An exposed patch of protein that mixes greasy side chains with carboxylates and backbone amides poses an awkward chemical problem: a binder has to cover the nonpolar surface while making up for the water it strips from the polar groups. The site here, a mix of helix, strand and loop on a DUF3221 domain-containing protein from an unclassified Geomicrobium, was of that kind, and the binder was a nanobody. Binding was never measured, and every structure and outcome below came from a predictive model.

Target sequence: MRILLPLILIIFLAACNDDDLSIFSGNVTEITSANNNFKWVYVEQENEGNEDETTIIFSVPPEMHEEIEVGDDITVYYDEYVGRNDSLPPQQFGVERIEFTGN

Starting nanobody: QVQLVESGGGSVQAGGSLRLSCAASGSISFILSMGWYRQAPGKQRELVAAITDSGYIFYADFVKGRFTISRDNAKNTVYLQMNSLKPEDTAVYYCKAAIILESSDTGYDDYWGQGTQVTVSS

Folding the sequences together gives this model.
């Protein structure tokens, strides 16, 4: 007797809170170790029509950074009001979701 | 026209506790977040904890389990309960708030307190 597992359709309700997150898209140029298996993920975004690049270093928890590799194009969704360290480049906290935007 | 006033700093022995308070006052339309940074001698200022208007709470990994942030929205006040203090927690602690002024049409700014000294002796 075979039991078919029900397909659980997880409907992602687009909450207004997701629309309030800050978005930063770019190329992963460097990944370094941080405390407690966190990673610092360097994301570089090129400005249109010039040579200036903006880099933000995101603090990415262990459950999110396992699939990220240098060279990936990603979109980082974060709550900017959580805060950042004002290093150069800045270290941004509050990462809630990472999406791969290539392909 | 915003002031952030910290209180509750001081000196304690290792293992002790302190409670920091930060009250925001002025022409405030909305507080998007309040939080605590610290700066130890010879180090850059670093985020310790924050609480947003939605109720999301962040803690830096070095304070996990020892500090608790909370807020009183009626008083525009944020608290940091600091337990099990270590000598490496010695720093000036700064309150920060992301605030939309009543006069602002376009966005928010960050406001900072003057800092309160926390000293933890072994």
């Amino acid at each position: 007797m075979r039991i078919l597992l029900p397909l659980i359709l997880i409907i992602f309700l687009a909450a207004c809170n997701d629309d309030d997150l800050s978005i930063f898209s770019g190329n992963v140029t460097e990944i370094t170790s941080a405390n407690n298996n966190f990673k610092w993920v360097y994301v570089e975004q090129e400005n249109e029509g010039n040579e200036d690049e903006t880099t933000i270093i995101f603090s990415v928890p262990p459950e999110m950074h396992e699939e990220i590799e240098v060279g990936d194009d990603i979109t980082v969704y974060y709550d900017e009001y959580v805060g950042r360290n004002d290093s150069l480049p800045p270290q941004q906290f509050g990462v809630e979701r990472i999406e791969f935007t290539g392909n | 026209q915003v002031q952030l006033v910290e209180s509750g700093g001081g000196s304690v022995q290792a293992g002790g506790s302190l409670r920091l308070s930060c009250a925001a006052s002025g022409s405030i339309s909305f507080i998007l977040s309040m939080g605590w940074y610290r700066q130890a001698p010879g180090k850059q200022r670093e985020l310790v904890a924050a609480i947003t208007d939605s109720g999301y709470i962040f803690y830096a990994d070095f304070v996990k389990g020892r500090f608790t942030i909370s807020r009183d929205n009626a008083k525009n006040t944020v608290y940091l309960q600091m337990n099990s203090l270590k000598p490496e927690d010695t720093a000036v602690y700064y309150c920060k708030a992301a605030i939309i002024l009543e006069s602002s049409d376009t966005g928010y700014d960050d406001y900072w307190g003057q800092g309160t000294q926390v000293t933890v002796s072994s």

Residue numbers run sequentially along each chain and follow no antibody scheme. Each variant was built on the best design so far, the incumbent, and compared with it.

The first variant combined F30K in CDR1 with T106D in CDR3, replacing two residues that had no steady contact with the target. It scored above the starting design, and both changes were carried forward. Neither Lys30 nor Asp106 engaged the target, so the contacts did not explain the gain or say which change produced it.

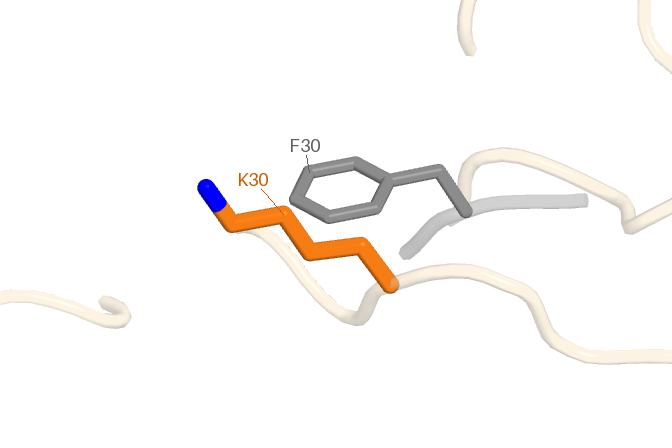
F30K, with the old side chain in gray and the new in orange; target residues, blue in these close-ups, are too distant to appear here. The close-ups each come from a single predicted structure, whose polar contacts are dashed; only those that persist from model to model count as bonds in the text.

In CDR2, Y56G removed a ring that had rested against the target's Val82. This variant scored far above the incumbent and replaced it. Gly56 made no lasting contact, but the nanobody shifted: its Phe58 left the target's Phe93 for Gly94 and Glu96, and its Asp61 reached the target's Ala34. The tyrosine had probably been propping the binder in a poorer position, although glycine's backbone freedom may also have helped.

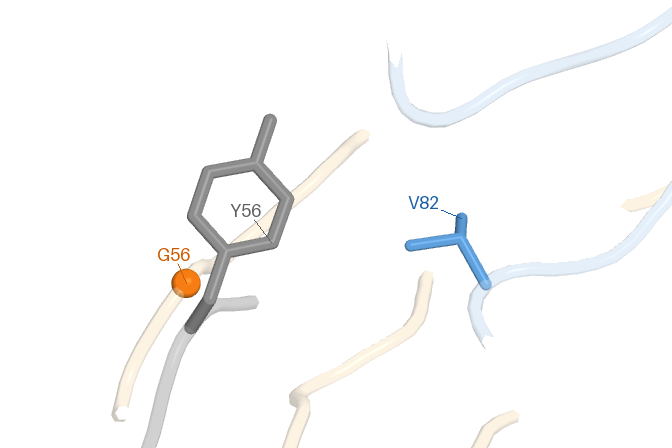
Y56G beside the target's Val82.

I100T put a small polar side chain in place of a CDR3 isoleucine that made no consistent contact. The variant scored about level with the incumbent and was not kept. Thr100 also stayed clear of the target, which presumably explained the indifference.

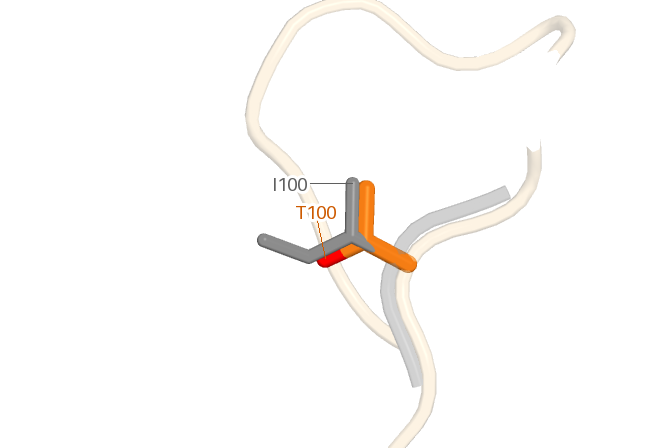
I100T, with no target residue near enough to draw.

F58K and Y108F were made together. The binder's Phe58 had lain across the target's Val82, Gly94 and Glu96, while Tyr108 in CDR3 had packed against the target's Tyr81 and hydrogen-bonded to its Glu80. The pair scored far below the incumbent, and the nanobody could no longer be placed with confidence. Trading a flat ring for a flexible, charged chain was chemically more drastic than deleting a hydroxyl, but the two effects could not be separated.

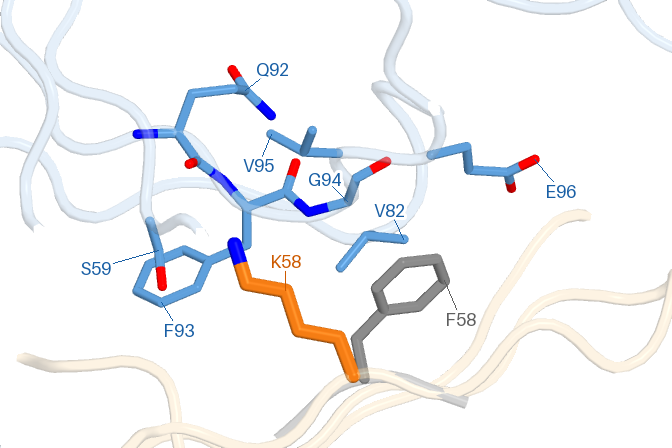
F58K overlaid on the earlier pose, near target residues including Val82, Gly94 and Glu96.

At the base of CDR3, the binder's Lys96 donated a hydrogen bond to the backbone of the target's Tyr81. Shortening it with K96S gave a variant that scored far below the incumbent. No reliable pose emerged. Serine can donate a hydrogen bond too, but it probably fell well short of a carbonyl that lysine's long chain could reach.

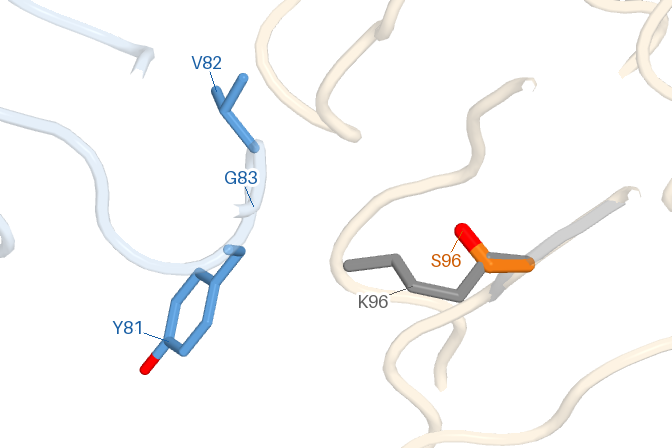
K96S superimposed on the earlier pose, with the target's Tyr81, Val82 and Gly83.

Another variant paired S54K, at a CDR2 serine that grazed the target's Asp79, with Y108S, at the tyrosine touching the target's Glu80 and Tyr81. It scored below the incumbent. Lys54 formed a salt bridge with the target's Asp20 and the binder's Gln44 met the target's Ser87, but Ser108 hardly reached Tyr81. In the framework, Leu47 came off the target's Val82 and Gly83, and Asp61 lost a hydrogen bond to the target's Asn35. The new peripheral contacts apparently did not repay these losses, though neither change was tested alone.

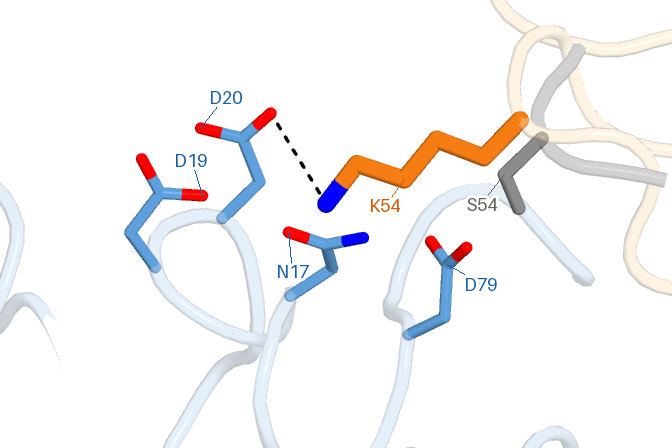
S54K with the target's Asn17, Asp19, Asp20 and Asp79.

K30S and G56Y altered two binder positions that had no regular partner on the target. Together they scored far below the incumbent. Ser30 stayed out of contact, whereas Tyr56 returned to the target's Val82 and the pose shifted: Phe58 moved from the target's Gly94 and Glu96 back to Phe93, and Asp61 left the target's Ala34. Because this mirrored the effect of Y56G alone, the restored tyrosine was the likely cause.

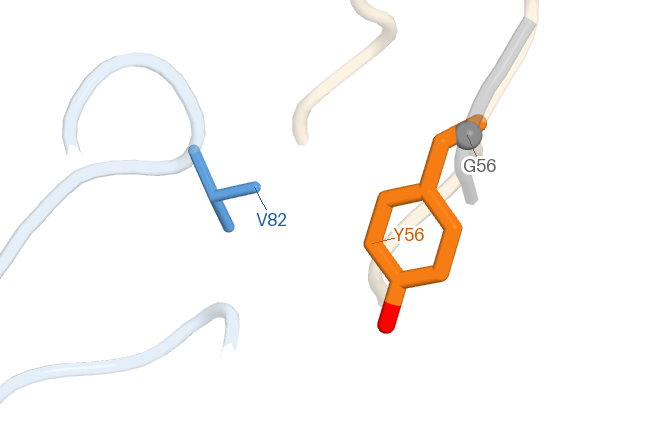
G56Y next to the target's Val82.

A98I enlarged a CDR3 alanine that just brushed the target's Tyr81. The result scored far below the incumbent. Ile98 did pack against Tyr81, as did the binder's Thr52, but the nanobody moved, and its Leu47, Phe58 and Asp61 lost the target's Gly83, Glu96 and Ala34, respectively. The branched side chain seemed to act as a wedge, adding local contact while prising other parts of the interface apart.

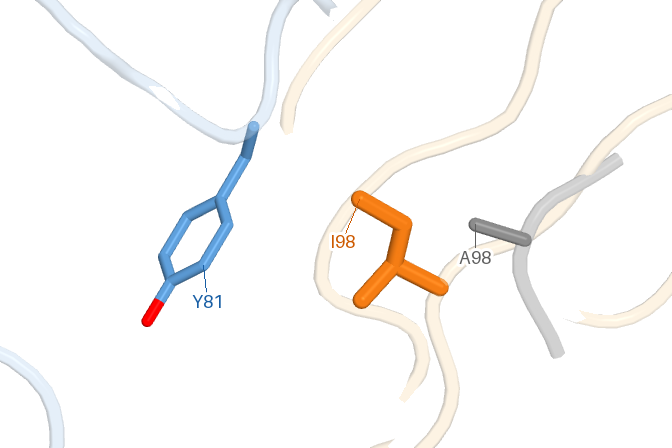
A98I and the target's Tyr81.

Ser33 in CDR1 sat against the target's Tyr81 and hydrogen-bonded to its backbone. With S33R, the design scored far below the incumbent, and the prediction offered no convincing complex. A serine that reaches its partner's main chain must lie very close to it, so there was probably no room for arginine.

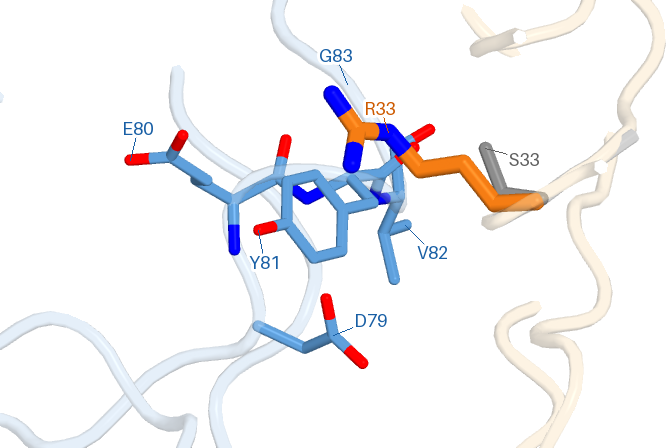
S33R laid onto the earlier pose, alongside target residues Asp79 through Gly83.

F58Y added a hydroxyl to the CDR2 ring that covered the target's Val82, Gly94 and Glu96. Scoring above the incumbent, this variant took its place. Tyr58 retained the packing on Val82 and Gly94 and now hydrogen-bonded to Glu96. The likely advantage was a better match to a mixed surface, with the ring over the nonpolar part and a donor facing the carboxylate.

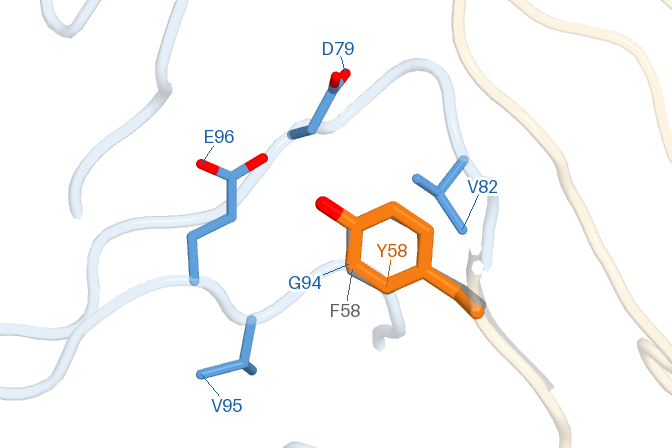
F58Y among the target's Asp79, Val82, Gly94, Val95 and Glu96.

L32K introduced a charge in CDR1 where leucine had leaned on the target's Tyr81. It scored neither clearly above nor below the incumbent, so leucine stayed. Lys32 still packed against the ring, presumably through its methylene groups. The binder's Tyr108 lost its hydrogen bond to the target's Glu80 at no evident cost, suggesting that this bond was dispensable.

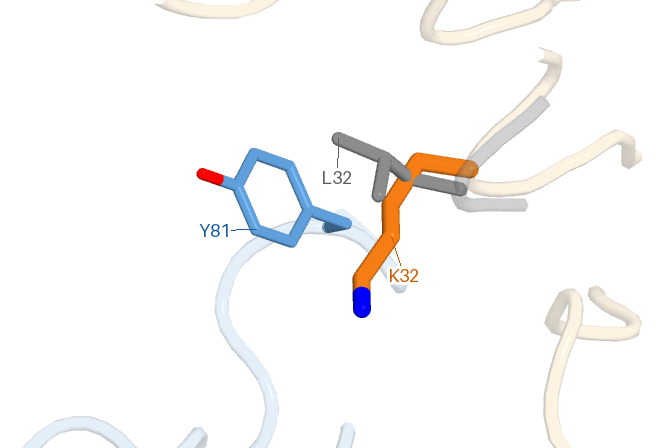
L32K beside the target's Tyr81.

Two CDR2 changes came next, T52V and Y58F. Thr52 had only skimmed the target's Asp79 and Val82, and Tyr58 had covered the target's Val82 and Gly94 while bonding to Glu96. The combination scored below the incumbent. Val52 packed against Val82 and Phe58 kept the ring contacts, but the bond to Glu96 was gone, as were Leu47's contacts with the target's Val82 and Gly83 and a bond from Asp61 to the target's Asn35. Undoing F58Y could have accounted for the decline, leaving the valine's effect uncertain.

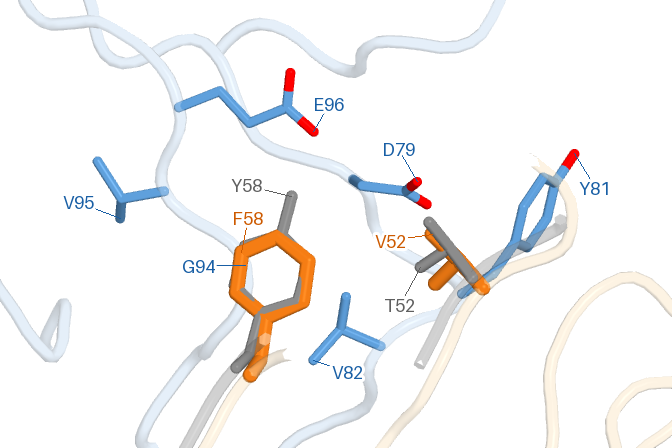
Y58F and T52V, with target residues including Asp79, Val82, Gly94 and Glu96.

K96W placed an indole where the binder's lysine had bonded to the main chain of the target's Tyr81. This scored far below the incumbent and yielded no trustworthy arrangement of the two chains. Since a small polar residue and a large aromatic one had fared alike, the position appeared to need lysine's combination of reach, slenderness and a charged donor at the tip.

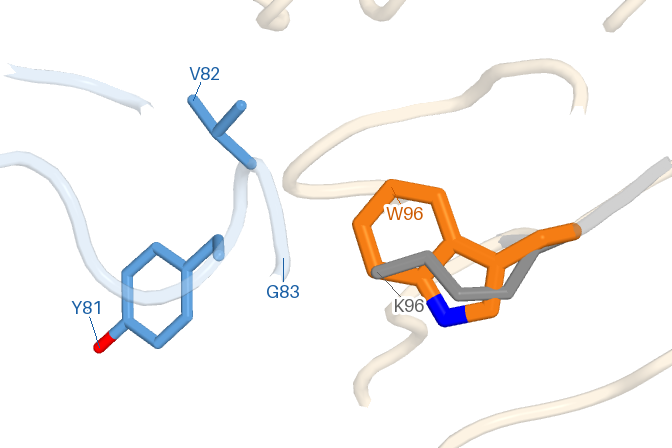
K96W overlaid on the earlier pose, with the target's Tyr81, Val82 and Gly83.

Y58Q substituted glutamine for the tyrosine that lay on the target's Val82 and Gly94 and bonded to its Glu96. The variant scored far below the incumbent, with its placement on the target left uncertain. Glutamine could in principle have supplied a hydrogen bond, whereas phenylalanine, which could not, had supported a defined pose. That pointed to the ring as the main requirement and the hydroxyl as a refinement.

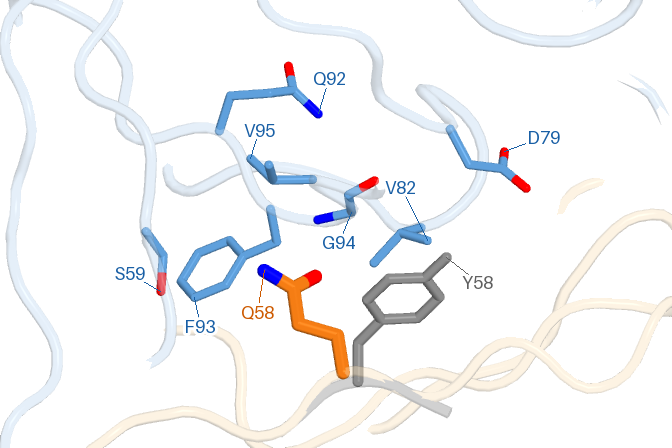
Y58Q superimposed on the earlier pose, near target residues including Val82, Phe93 and Gly94.

S33N and A98N put asparagines at two positions facing the target's Tyr81, where Ser33 had packed and bonded to the backbone and Ala98 had made glancing contact. The double change scored far below the incumbent. There was no dependable pose to inspect, but crowding seemed plausible, since larger residues had already done badly at each position.

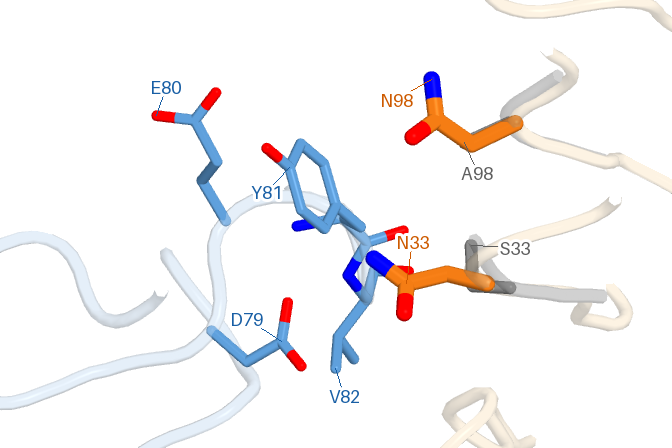
S33N and A98N laid onto the earlier pose, with the target's Asp79, Glu80, Tyr81 and Val82.

L32G deleted the CDR1 leucine side chain that rested on the target's Tyr81. Without it, the design scored far below the incumbent. Gly32 made no stable contact and the nanobody slid: its Ser33 exchanged packing on Tyr81 for the target's Val82, its Leu47 and Ala50 lost Val82, and its Tyr58 picked up the target's Phe38 and Phe93. Given that lysine had been tolerated, position 32 probably needed an aliphatic stretch against Tyr81, though glycine may also have loosened the loop.

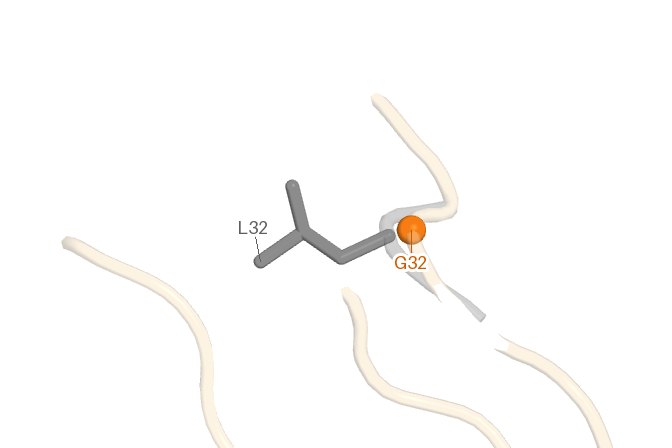
L32G, with the old binder laid onto the new pose and no target residue within drawing distance.

S33N was then made alone, again replacing the serine that touched the target's Tyr81 and bonded to its backbone. It scored far below the incumbent, and no credible complex was predicted. This change was therefore sufficient for a large loss without A98N. As with arginine, the ability to form hydrogen bonds apparently could not compensate for extra size.

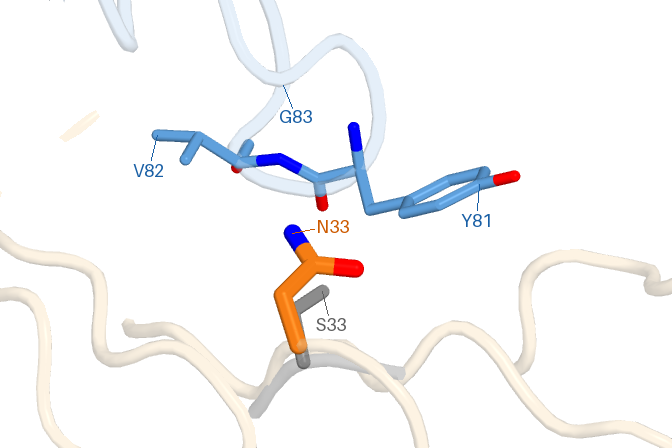
S33N overlaid on the earlier pose, beside the target's Tyr81, Val82 and Gly83.

Y58R and Y59A replaced adjacent CDR2 tyrosines, the first engaged with the target's Val82, Gly94 and Glu96, the second only just reaching its Phe38. The pair scored far below the incumbent and left the binding mode unresolved. Arginine might have paired with Glu96, but the result was consistent with a need for an aromatic ring at position 58. Removing Tyr59 could also have contributed.

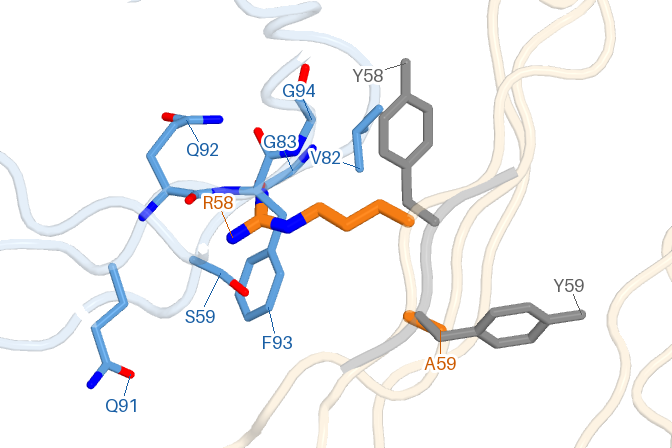
Y58R and Y59A superimposed on the earlier pose, with target residues including Val82, Gly83, Phe93 and Gly94.

L32I and Y108W reshaped two binder residues that packed against the target's Tyr81, with Tyr108 also bonding to its Glu80. This variant scored below the incumbent. Ile32 and Trp108 both still touched Tyr81, but the bond to Glu80 disappeared. Because L32K had shed that bond without penalty, a poorer fit of the beta-branched isoleucine or the larger indole was at least as plausible a reason.

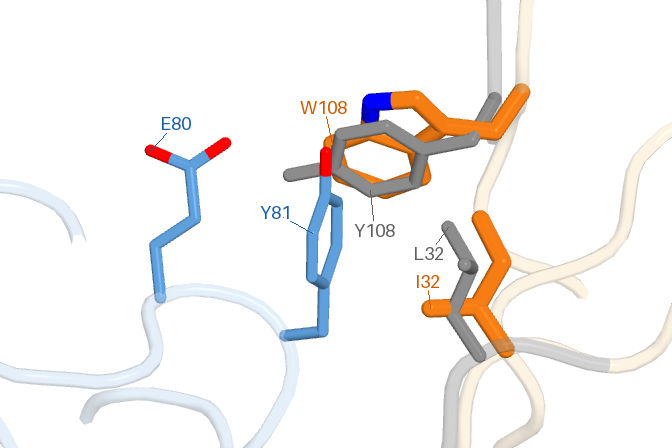
Y108W and L32I with the target's Glu80 and Tyr81.

The best design overall was the F58Y variant, which also carried F30K, Y56G and T106D. It scored far above the starting nanobody, and its interface was predicted with confidence.

Final nanobody: QVQLVESGGGSVQAGGSLRLSCAASGSISKILSMGWYRQAPGKQRELVAAITDSGGIYYADFVKGRFTISRDNAKNTVYLQMNSLKPEDTAVYYCKAAIILESSDDGYDDYWGQGTQVTVSS

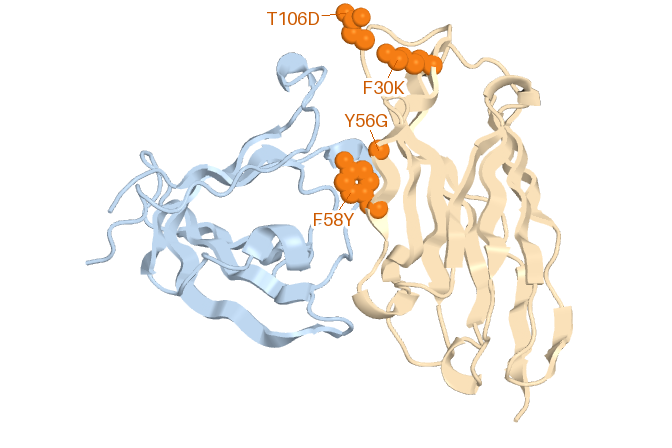
The whole final complex, with the target in pale blue, the binder in pale orange and the side chains that differ from the start as orange spheres.

What the predictions favored was a binder fitted closely around the target's Tyr81 and Val82. Around Tyr81, that meant a small serine at binder position 33 and a long lysine at 96 to bond to the backbone, leucine or lysine at 32 to lie against the side chain, and a small residue such as alanine at 98. Tyrosine remained the preferred residue at 108, although it was never changed alone. Over Val82 and Gly94, the predictions favored an aromatic ring at binder position 58, best of all tyrosine with its bond to the target's Glu96, together with glycine at 56. The binder's Tyr37, Leu47, Ala50, Asp61 and Lys64 completed the modelled interface, largely along target residues 82 to 85 and 34 to 38, but their preferences went untested.

The things to avoid, by the same predictions, were added bulk at binder positions 33, 56 and 98, replacement of Lys96, and loss of the ring at 58 or the side chain at 32. A new contact was a poor guide by itself, since several variants gained one, gave up others across the interface and scored below the incumbent.